# A minibinder for a JAB domain-containing protein from Bacillales

An arginine, projecting from a helix, was the most distinctive residue of the site on this target, a JAB domain-containing protein from Bacillales. Nearby, a loop offered leucine and methionine side chains and accessible backbone groups.

The target sequence, possibly one domain of the protein, was: MTTLYLTETAWSQIRRAVGHYPELETGGILLGYKQDANSWIITFASEPGPNALRMQHSILFDDNYLHRIIKRKTRPNSKIQYIGDWHSHTMPRLTPSRTDKNTFVQKSNQNEYRSNSPIMLIVGYNRQKQLMARGYFLEKGIRSFSKIEVQTSQAAQ

The starting minibinder had 86 residues: MEDLLKEAREILEDATDDEELVEELMEFFRFLAKYVPRKKVKSALKDIIKEMKKKGVKKPGKDSDIVLNAVLKKIRKLVYQAKGLD

The two are predicted to dock like this:
């Protein structure tokens, strides 16, 4: 059983970003840490940057912007590191497209986006206009998290 | 520009049986067409068709992924140039 946790702050960042682009894909990077063999924690989610190219079914991130975020917010041996990416779908289906899968694998091999166990979070509104999420991680192929859970600071005590 | 994009779809459909690849490429070319002149869209299309023939992407497979990556790289380059973001 594998669980992906998000802090309330990280979830709020994603919800706000998606709300600005209801008909286009948006996204960004994820910072956090792998808690143990079966759980990850997302503590920060970025926007894709001012020069991102947003399309209806794809997004190209502003890599220079994202590299600066990683440099500014992480240090080589700190707990919080780059752990993956998120993006929205404009349709309710939250499974990755062929382009999503290819980008996920290729990005995991780049030095600036290196992570031992990278993740991909896909979000989108269901028919009830509730923001839903599915998470994936790269471990001998693309696998899905069993559970996604938003933490509160009070619950974490 | 609509006539060029309509022609592009026909050419792409002739080059591959991978219908998903055709739809993905068409989204990218429609996006490119918003930022660059007809001549550059046409040139990018010719380059991609040449790459598709070289790779033999008649059927879905990993060579379709290579074509998609090449198109995305070209789209980013051309749009950034048009926006002055080189």
């Amino acid at each position: 059983m594998t669980t992906l946790y998000l802090t309330e702050t990280a979830w709020s960042q994603i919800r706000r970003a998606v709300g600005h682009y209801p008909e286009l894909e948006t996204g960004g990077i994820l910072l956090g840490y792998k808690q143990d063999a079966n759980s990850w924690i997302i503590t920060f989610a970025s926007e894709p940057g001012p020069n991102a190219l947003r399309m209806q079914h794809s997004i190209l991130f502003d890599d220079n912007y994202l590299h600066r975020i990683i440099k500014r917010k992480t240090r080589p041996n700190s707990k919080i590191q780059y752990i993956g990416d998120w993006h929205s779908h404009t349709m309710p289906r939250l499974t990755p497209s062929r382009t999503d899968k290819n980008t996920f694998v290729q990005k995991s091999n780049q030095n600036e986006y290196r992570s031992n166990s990278p993740i991909m979070l896909i979000v989108g509104y269901n028919r009830q206009k509730q923001l839903m999420a599915r998470g994936y991680f790269l471990e001998k192929g693309i696998r899905s998290f069993s559970k996604i859970e938003v933490q509160t600071s009070q619950a974490a005590q | 520009m609509e006539d060029l994009l309509k022609e592009a779809r026909e050419i792409l459909e002739d080059a591959t049986d991978d219908e998903e690849l055709v739809e993905e490429l068409m989204e990218f070319f429609r996006f490119l067409a918003k930022y660059v002149p007809r001549k550059k869209v046409k040139s990018a299309l010719k380059d991609i068709i040449k790459e598709m023939k070289k790779k033999g992407v008649k059927k879905p497979g990993k060579d379709s992924d290579i074509v998609l990556n090449a198109v995305l790289k070209k789209i980013r380059k051309l749009v950034y140039q048009a926006k002055g973001l080189d």

All structures and effects described here were computed from models of the interface, and none was measured.

In the starting model, the arginine, target R98, formed salt bridges with binder D18 and E24. The binder's second helix laid E27, F28 and F31 against the target loop, while its fourth helix reached from target R98 and N102 across to L60, L53 and N51. Each substitution was made in the working design, the best one up to that point.

## Design 1: L85M

L85M came out far behind the starting design in the prediction. The leucine, in the binder's C-terminal loop, had rested against target N51, whereas methionine found no lasting partner. The binder shifted, gaining some contacts but losing others, including the salt bridge from E24 to target R98.

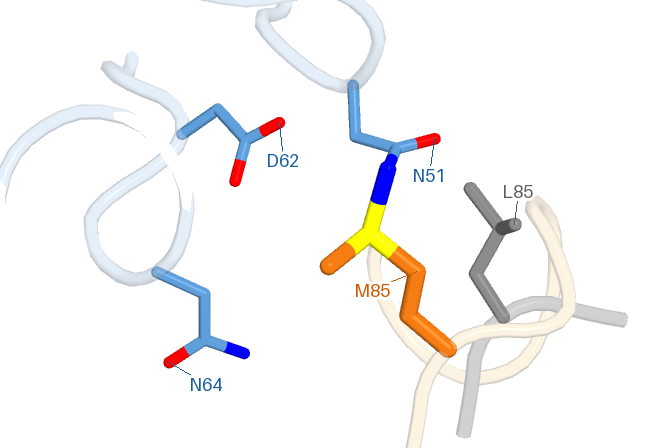
L85M near target N51, D62 and N64, with the old side chain in gray, the new one in orange and target residues in blue. The close-ups each come from a single predicted structure, whose polar contacts are dashed; the description keeps to bonds found in a majority of the models.

## Design 2: R38E

R38E was predicted to be tolerated, with essentially no change, and was not retained. Neither side chain at this third-helix position engaged the target steadily, which probably explained why reversing the charge mattered so little.

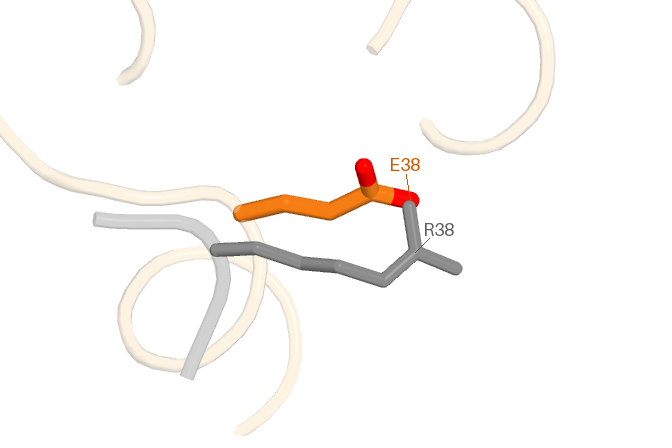
R38E, with no target residue close enough to be drawn.

## Design 3: L68Y

The calculation strongly disfavored L68Y. Leucine on the fourth helix had only grazed target R98 and T99, and with tyrosine the binder could no longer be placed reliably. The larger, rigid ring may not have fitted: a light contact need not mean spare room.

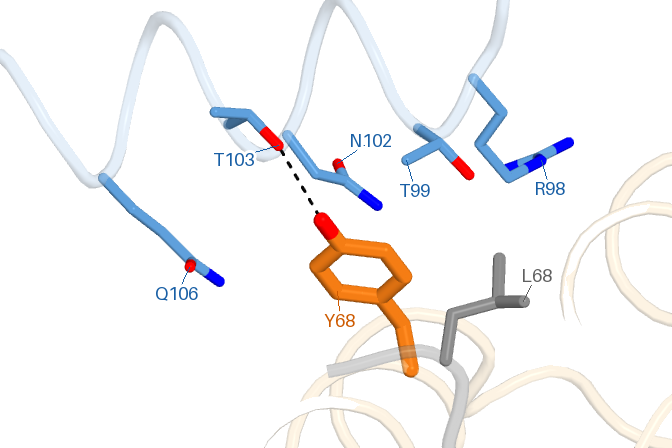
L68Y beside target R98, T99, N102, T103 and Q106.

## Design 4: D65L

D65L was predicted to be severely damaging. The fourth-helix aspartate had lain against target R98 and N102 and hydrogen-bonded to the latter; the leucine variant had no dependable binding arrangement. A hydrocarbon side chain, unable to form hydrogen bonds, probably suited these polar neighbors poorly.

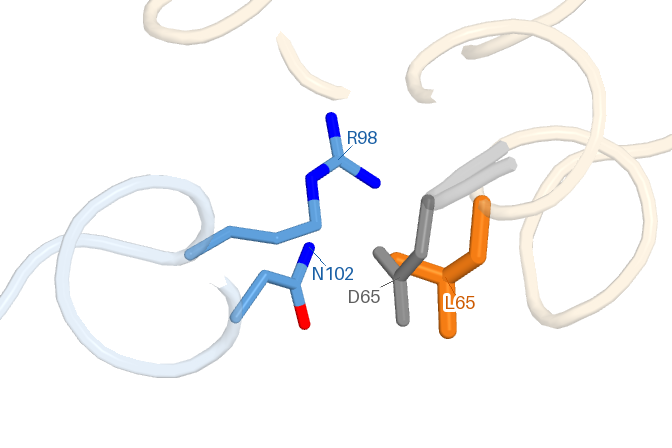
D65L with target R98 and N102, the variant laid onto the earlier design's pose.

## Design 5: R76I

Computed binding fell steeply with R76I. From the fourth helix, arginine had touched target L60, hydrogen-bonded to the F61 backbone and formed a salt bridge with D63. Isoleucine preserved only the L60 contact, and binder E24 also lost its salt bridge to target R98. Nonpolar packing apparently could not replace the charged tip.

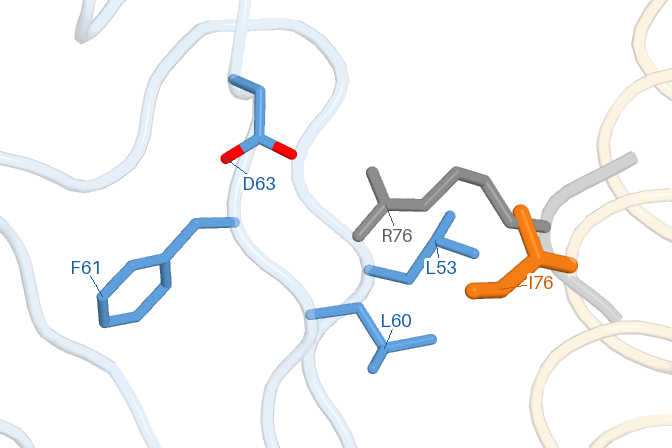
R76I among target L53, L60, F61 and D63.

## Design 6: A15Q

A15Q fell far behind the working design in the prediction. This first-helix alanine had made no persistent target contact, yet glutamine left the binder's placement uncertain. The contacts did not explain the result, although a larger residue might have disturbed the binder's own fold.

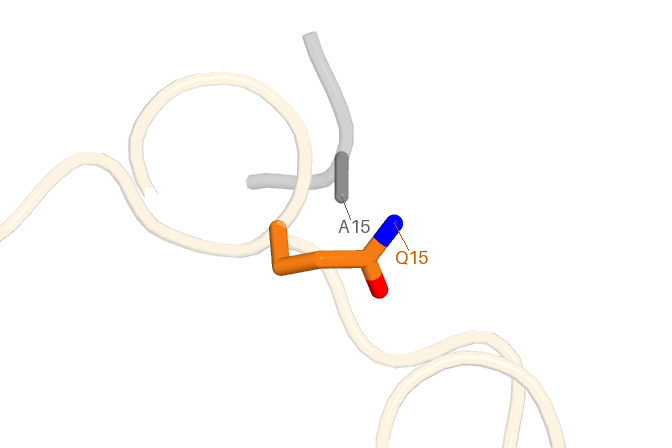
A15Q laid onto the earlier design's pose, with no target residue near enough to show.

## Design 7: E27D

E27D was expected to reduce affinity. Glutamate on the second helix had leaned on target H57 and hydrogen-bonded to the backbone of Q56 and H57. Aspartate kept the packing but lost the hydrogen bonds, presumably because it carried the same charge on a chain one methylene shorter.

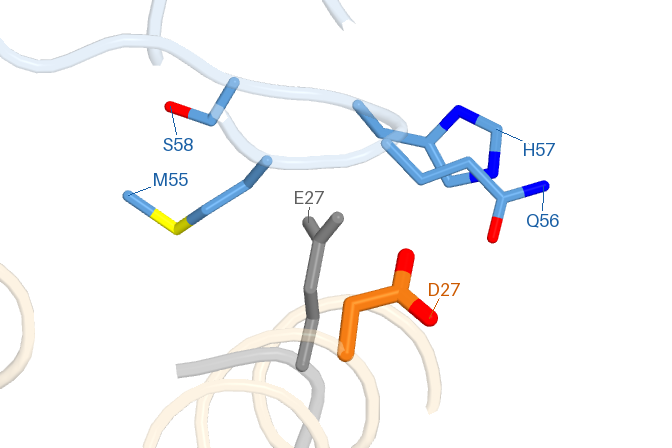
E27D alongside target M55, Q56, H57 and S58.

## Design 8: L21Y

L21Y was heavily disfavored by the calculation. Tyrosine at this second-helix position pressed against target R98, which leucine had only brushed. However, binder E24 lost its salt bridge to that arginine and hydrogen-bonded to target S97 instead. The added packing may have displaced a more valuable ion pair.

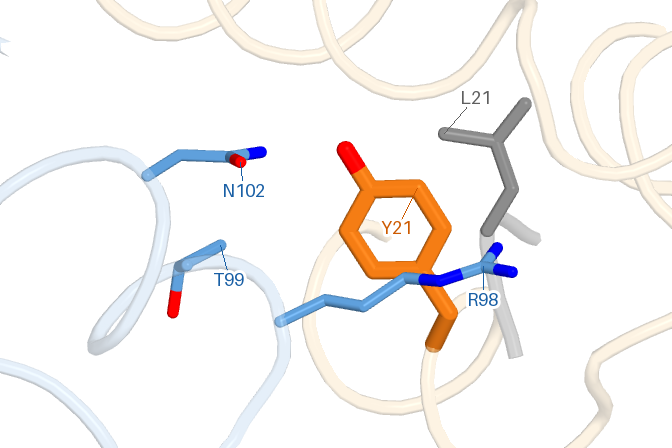
L21Y next to target R98, T99 and N102.

## Design 9: L72K

Computed binding went up with L72K, and this variant became the working design. Lysine retained the fourth-helix leucine's contact with target L60 and added a hydrogen bond to target T103. Elsewhere, binder E27 gained packing against target M55, and binder Y80 against target N51. Lysine seemed to suit a border between nonpolar and polar surface, its methylenes serving one side and its amino group the other.

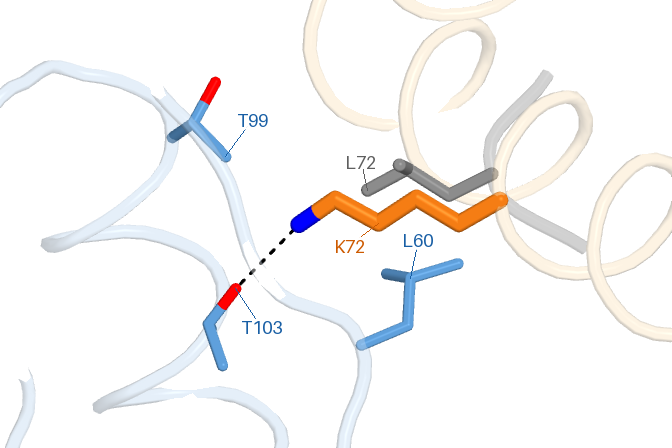
L72K with target L60, T99 and T103.

## Design 10: L85H

L85H was expected to reduce affinity greatly relative to the new working design. Histidine only skimmed target N51, against which leucine had sat. Binder Y80 also lost its hydrogen bond to the N51 backbone and its contact with target L53, suggesting that the leucine helped seat this end of the binder.

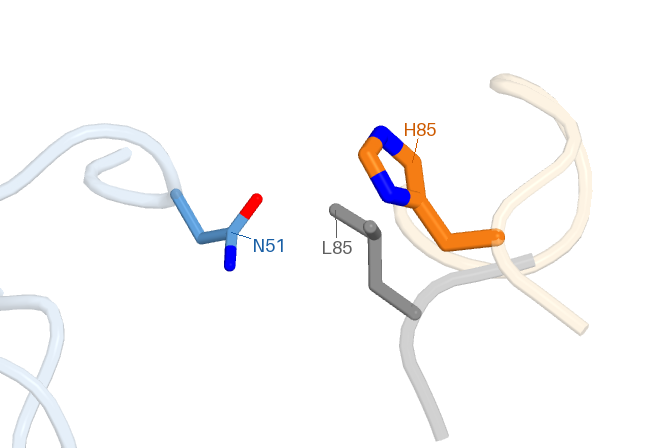
L85H and target N51.

## Design 11: F31Y

F31Y came out about level in the prediction and was not carried forward. Either ring, projecting from the second helix, lay against target L53 and M55. The shared aromatic surface appeared to do the work, as the hydroxyl added no contact.

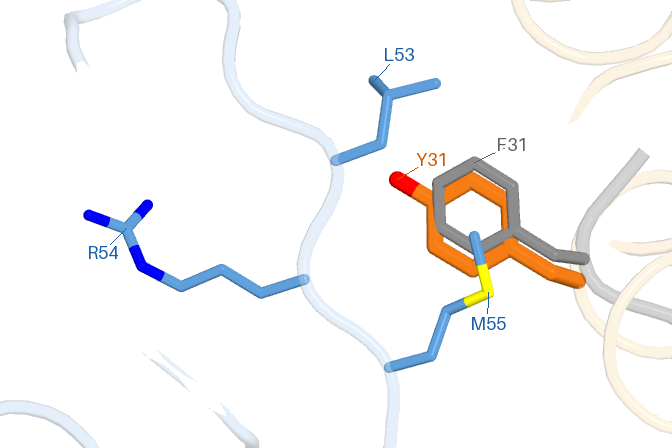
F31Y beside target L53, R54 and M55.

## Design 12: N69D

Computed binding hardly moved with N69D, so asparagine stayed. On the fourth helix it had hydrogen-bonded to target Q106, while aspartate bonded to both Q106 and N102. The cost of drawing a charged group out of water may have offset the extra bond.

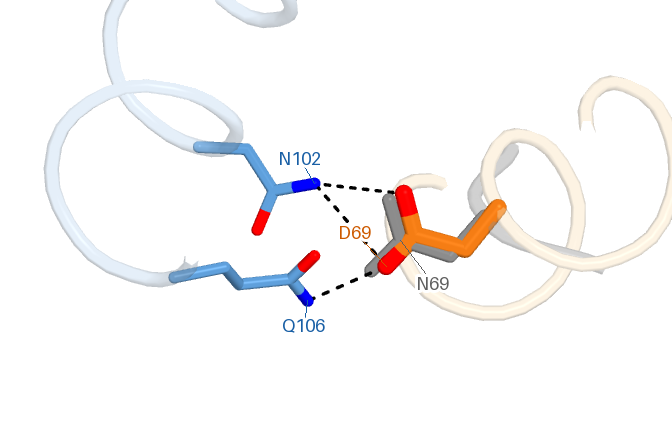
N69D near target N102 and Q106.

## Design 13: D18E

D18E was predicted to be highly damaging. Aspartate, in the loop before the binder's second helix, had formed a salt bridge with target R98; glutamate yielded no trustworthy model of the complex. Since charge was conserved, the shorter side chain probably mattered for the geometry of the loop or the ion pair.

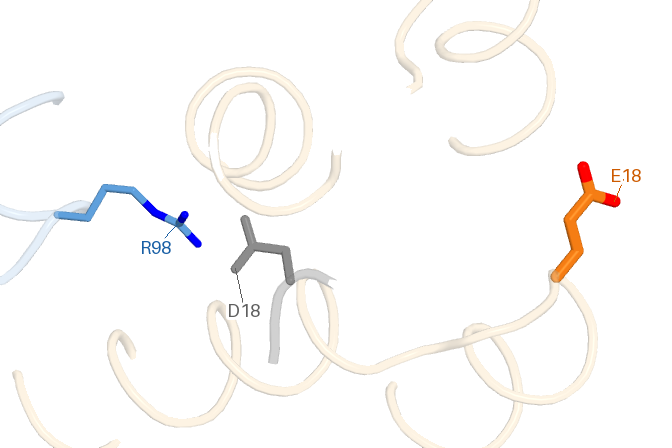
D18E with target R98, the variant superimposed on the earlier design's pose.

## Design 14: E27P

With E27P, computed binding dropped sharply. Glutamate had contacted target M55 and H57 and bonded to the backbone of Q56 and H57, but the proline variant could not be positioned with confidence. Proline lacked the carboxylate for those bonds and may also have distorted the second helix.

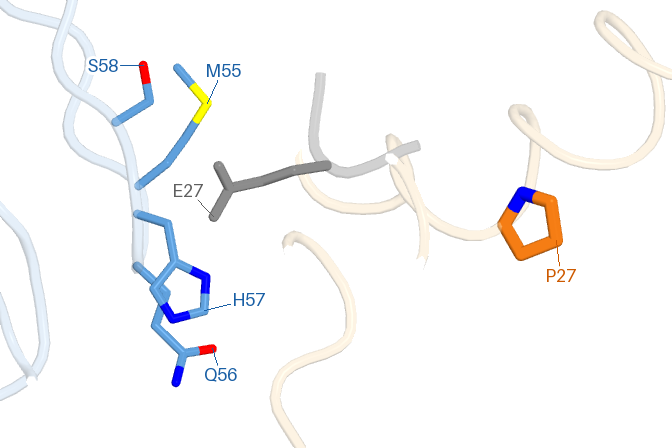
E27P laid onto the earlier design's pose, with target M55, Q56, H57 and S58.

## Design 15: I75V

I75V was predicted to be advantageous and joined L72K in the working design. Isoleucine on the fourth helix had made no stable target contact, and valine only lightly met target L60. Binder R76 gained packing against that leucine and binder N69 a hydrogen bond to target N102, while binder F28 lost contact with target S58. The benefit was probably indirect, with the smaller residue letting the helix settle differently.

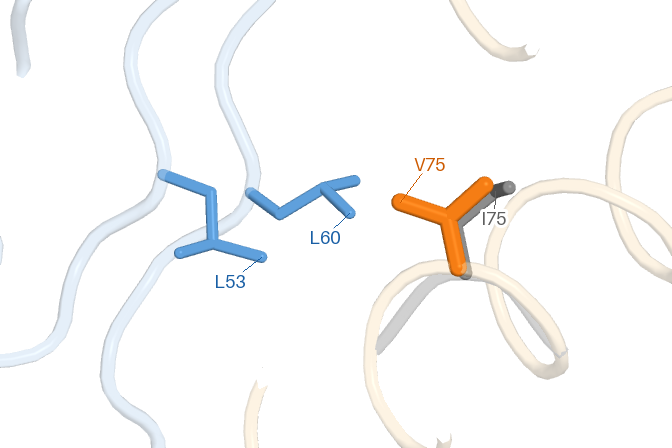
I75V near target L53 and L60.

## Design 16: L85R

L85R came out behind the updated working design in the prediction. Arginine gave up leucine's contact with target N51 and found no steady replacement. Farther away, binder D65 let go of target R98 and hydrogen-bonded to target N102, which binder N69 released. Again, a substitution at position 85 seemed to unsettle other parts of the interface.

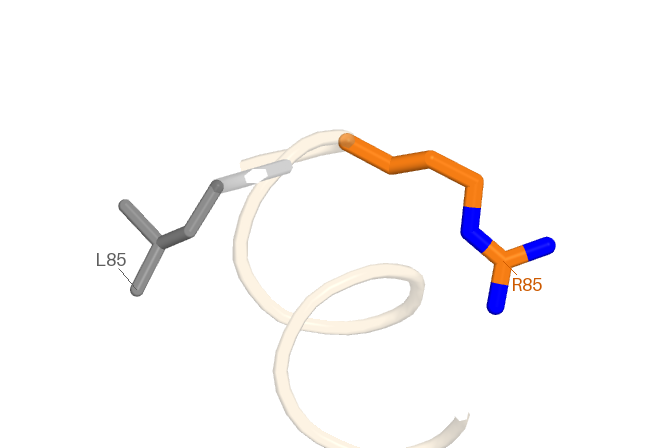
L85R, with the old binder laid onto the new pose and no target residue close enough to appear.

## Design 17: E27S

The calculation disfavored E27S by a wide margin. Serine held none of glutamate's contacts with target M55, Q56 and H57. Binder E24 and D65 also lost interactions with target R98, as did binder F28 with target L60, and a new salt bridge from binder E20 to R98 did not compensate. Like aspartate, serine was probably too short to reach the loop backbone.

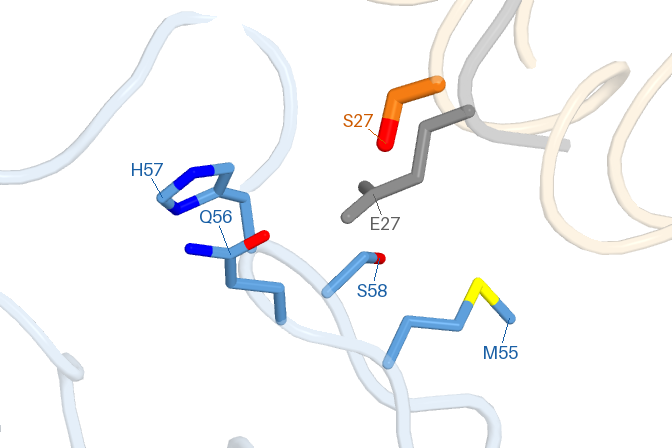
E27S alongside target M55, Q56, H57 and S58.

## Design 18: D65N

D65N left computed binding about the same and was not adopted. Asparagine stayed against target R98 and N102 without aspartate's salt bridge to the arginine, and binder R76 lost its salt bridge to target D63. Taken with D65L, this suggested that position 65 needed a small polar group more than a charge. It also hinted that R76I had cost more than the D63 pairing alone.

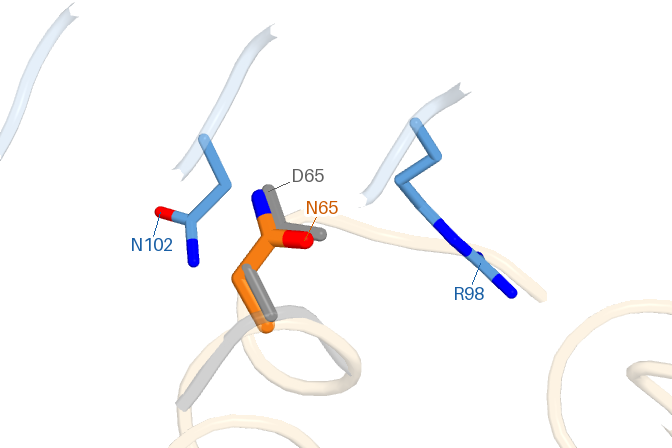
D65N beside target R98 and N102.

## The final design: L72K/I75V

The best design overall was L72K/I75V, which came out far ahead of the start in the prediction and had a confidently modelled interface.

Its sequence was: MEDLLKEAREILEDATDDEELVEELMEFFRFLAKYVPRKKVKSALKDIIKEMKKKGVKKPGKDSDIVLNAVKKKVRKLVYQAKGLD

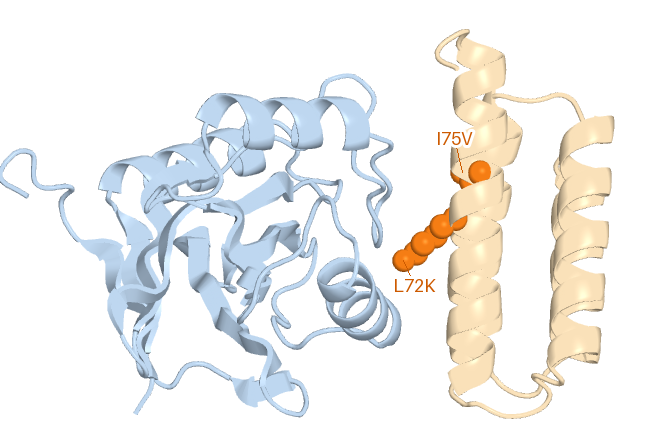
The whole final complex, with the target in pale blue, the binder in pale orange and the L72K/I75V side chains as orange spheres.

## What the predictions favored for this target

Around target R98, the predictions favored compact polar and acidic binder residues: aspartate rather than glutamate at 18, and aspartate or asparagine at 65. Binder E24 was never substituted, but its salt bridge to the arginine vanished in several disfavored designs. Either asparagine or aspartate at 69 served target N102 and Q106.

Along the target loop, they favored long polar side chains that reached the backbone, namely binder E27 and R76. Phenylalanine or tyrosine at 31 covered target L53 and M55, and leucine at 85 outperformed methionine, histidine and arginine beside target N51. Binder F28, V79 and Y80 added packing but went untested. The predicted gains both arose near target L60, from lysine at 72, which also reached target T103, and the smaller valine at 75.

The changes to avoid, according to the calculations, were tyrosine at 21 or 68 beside target R98, glutamine at 15, a shorter residue or proline at 27, and purely nonpolar side chains at 65 or 76.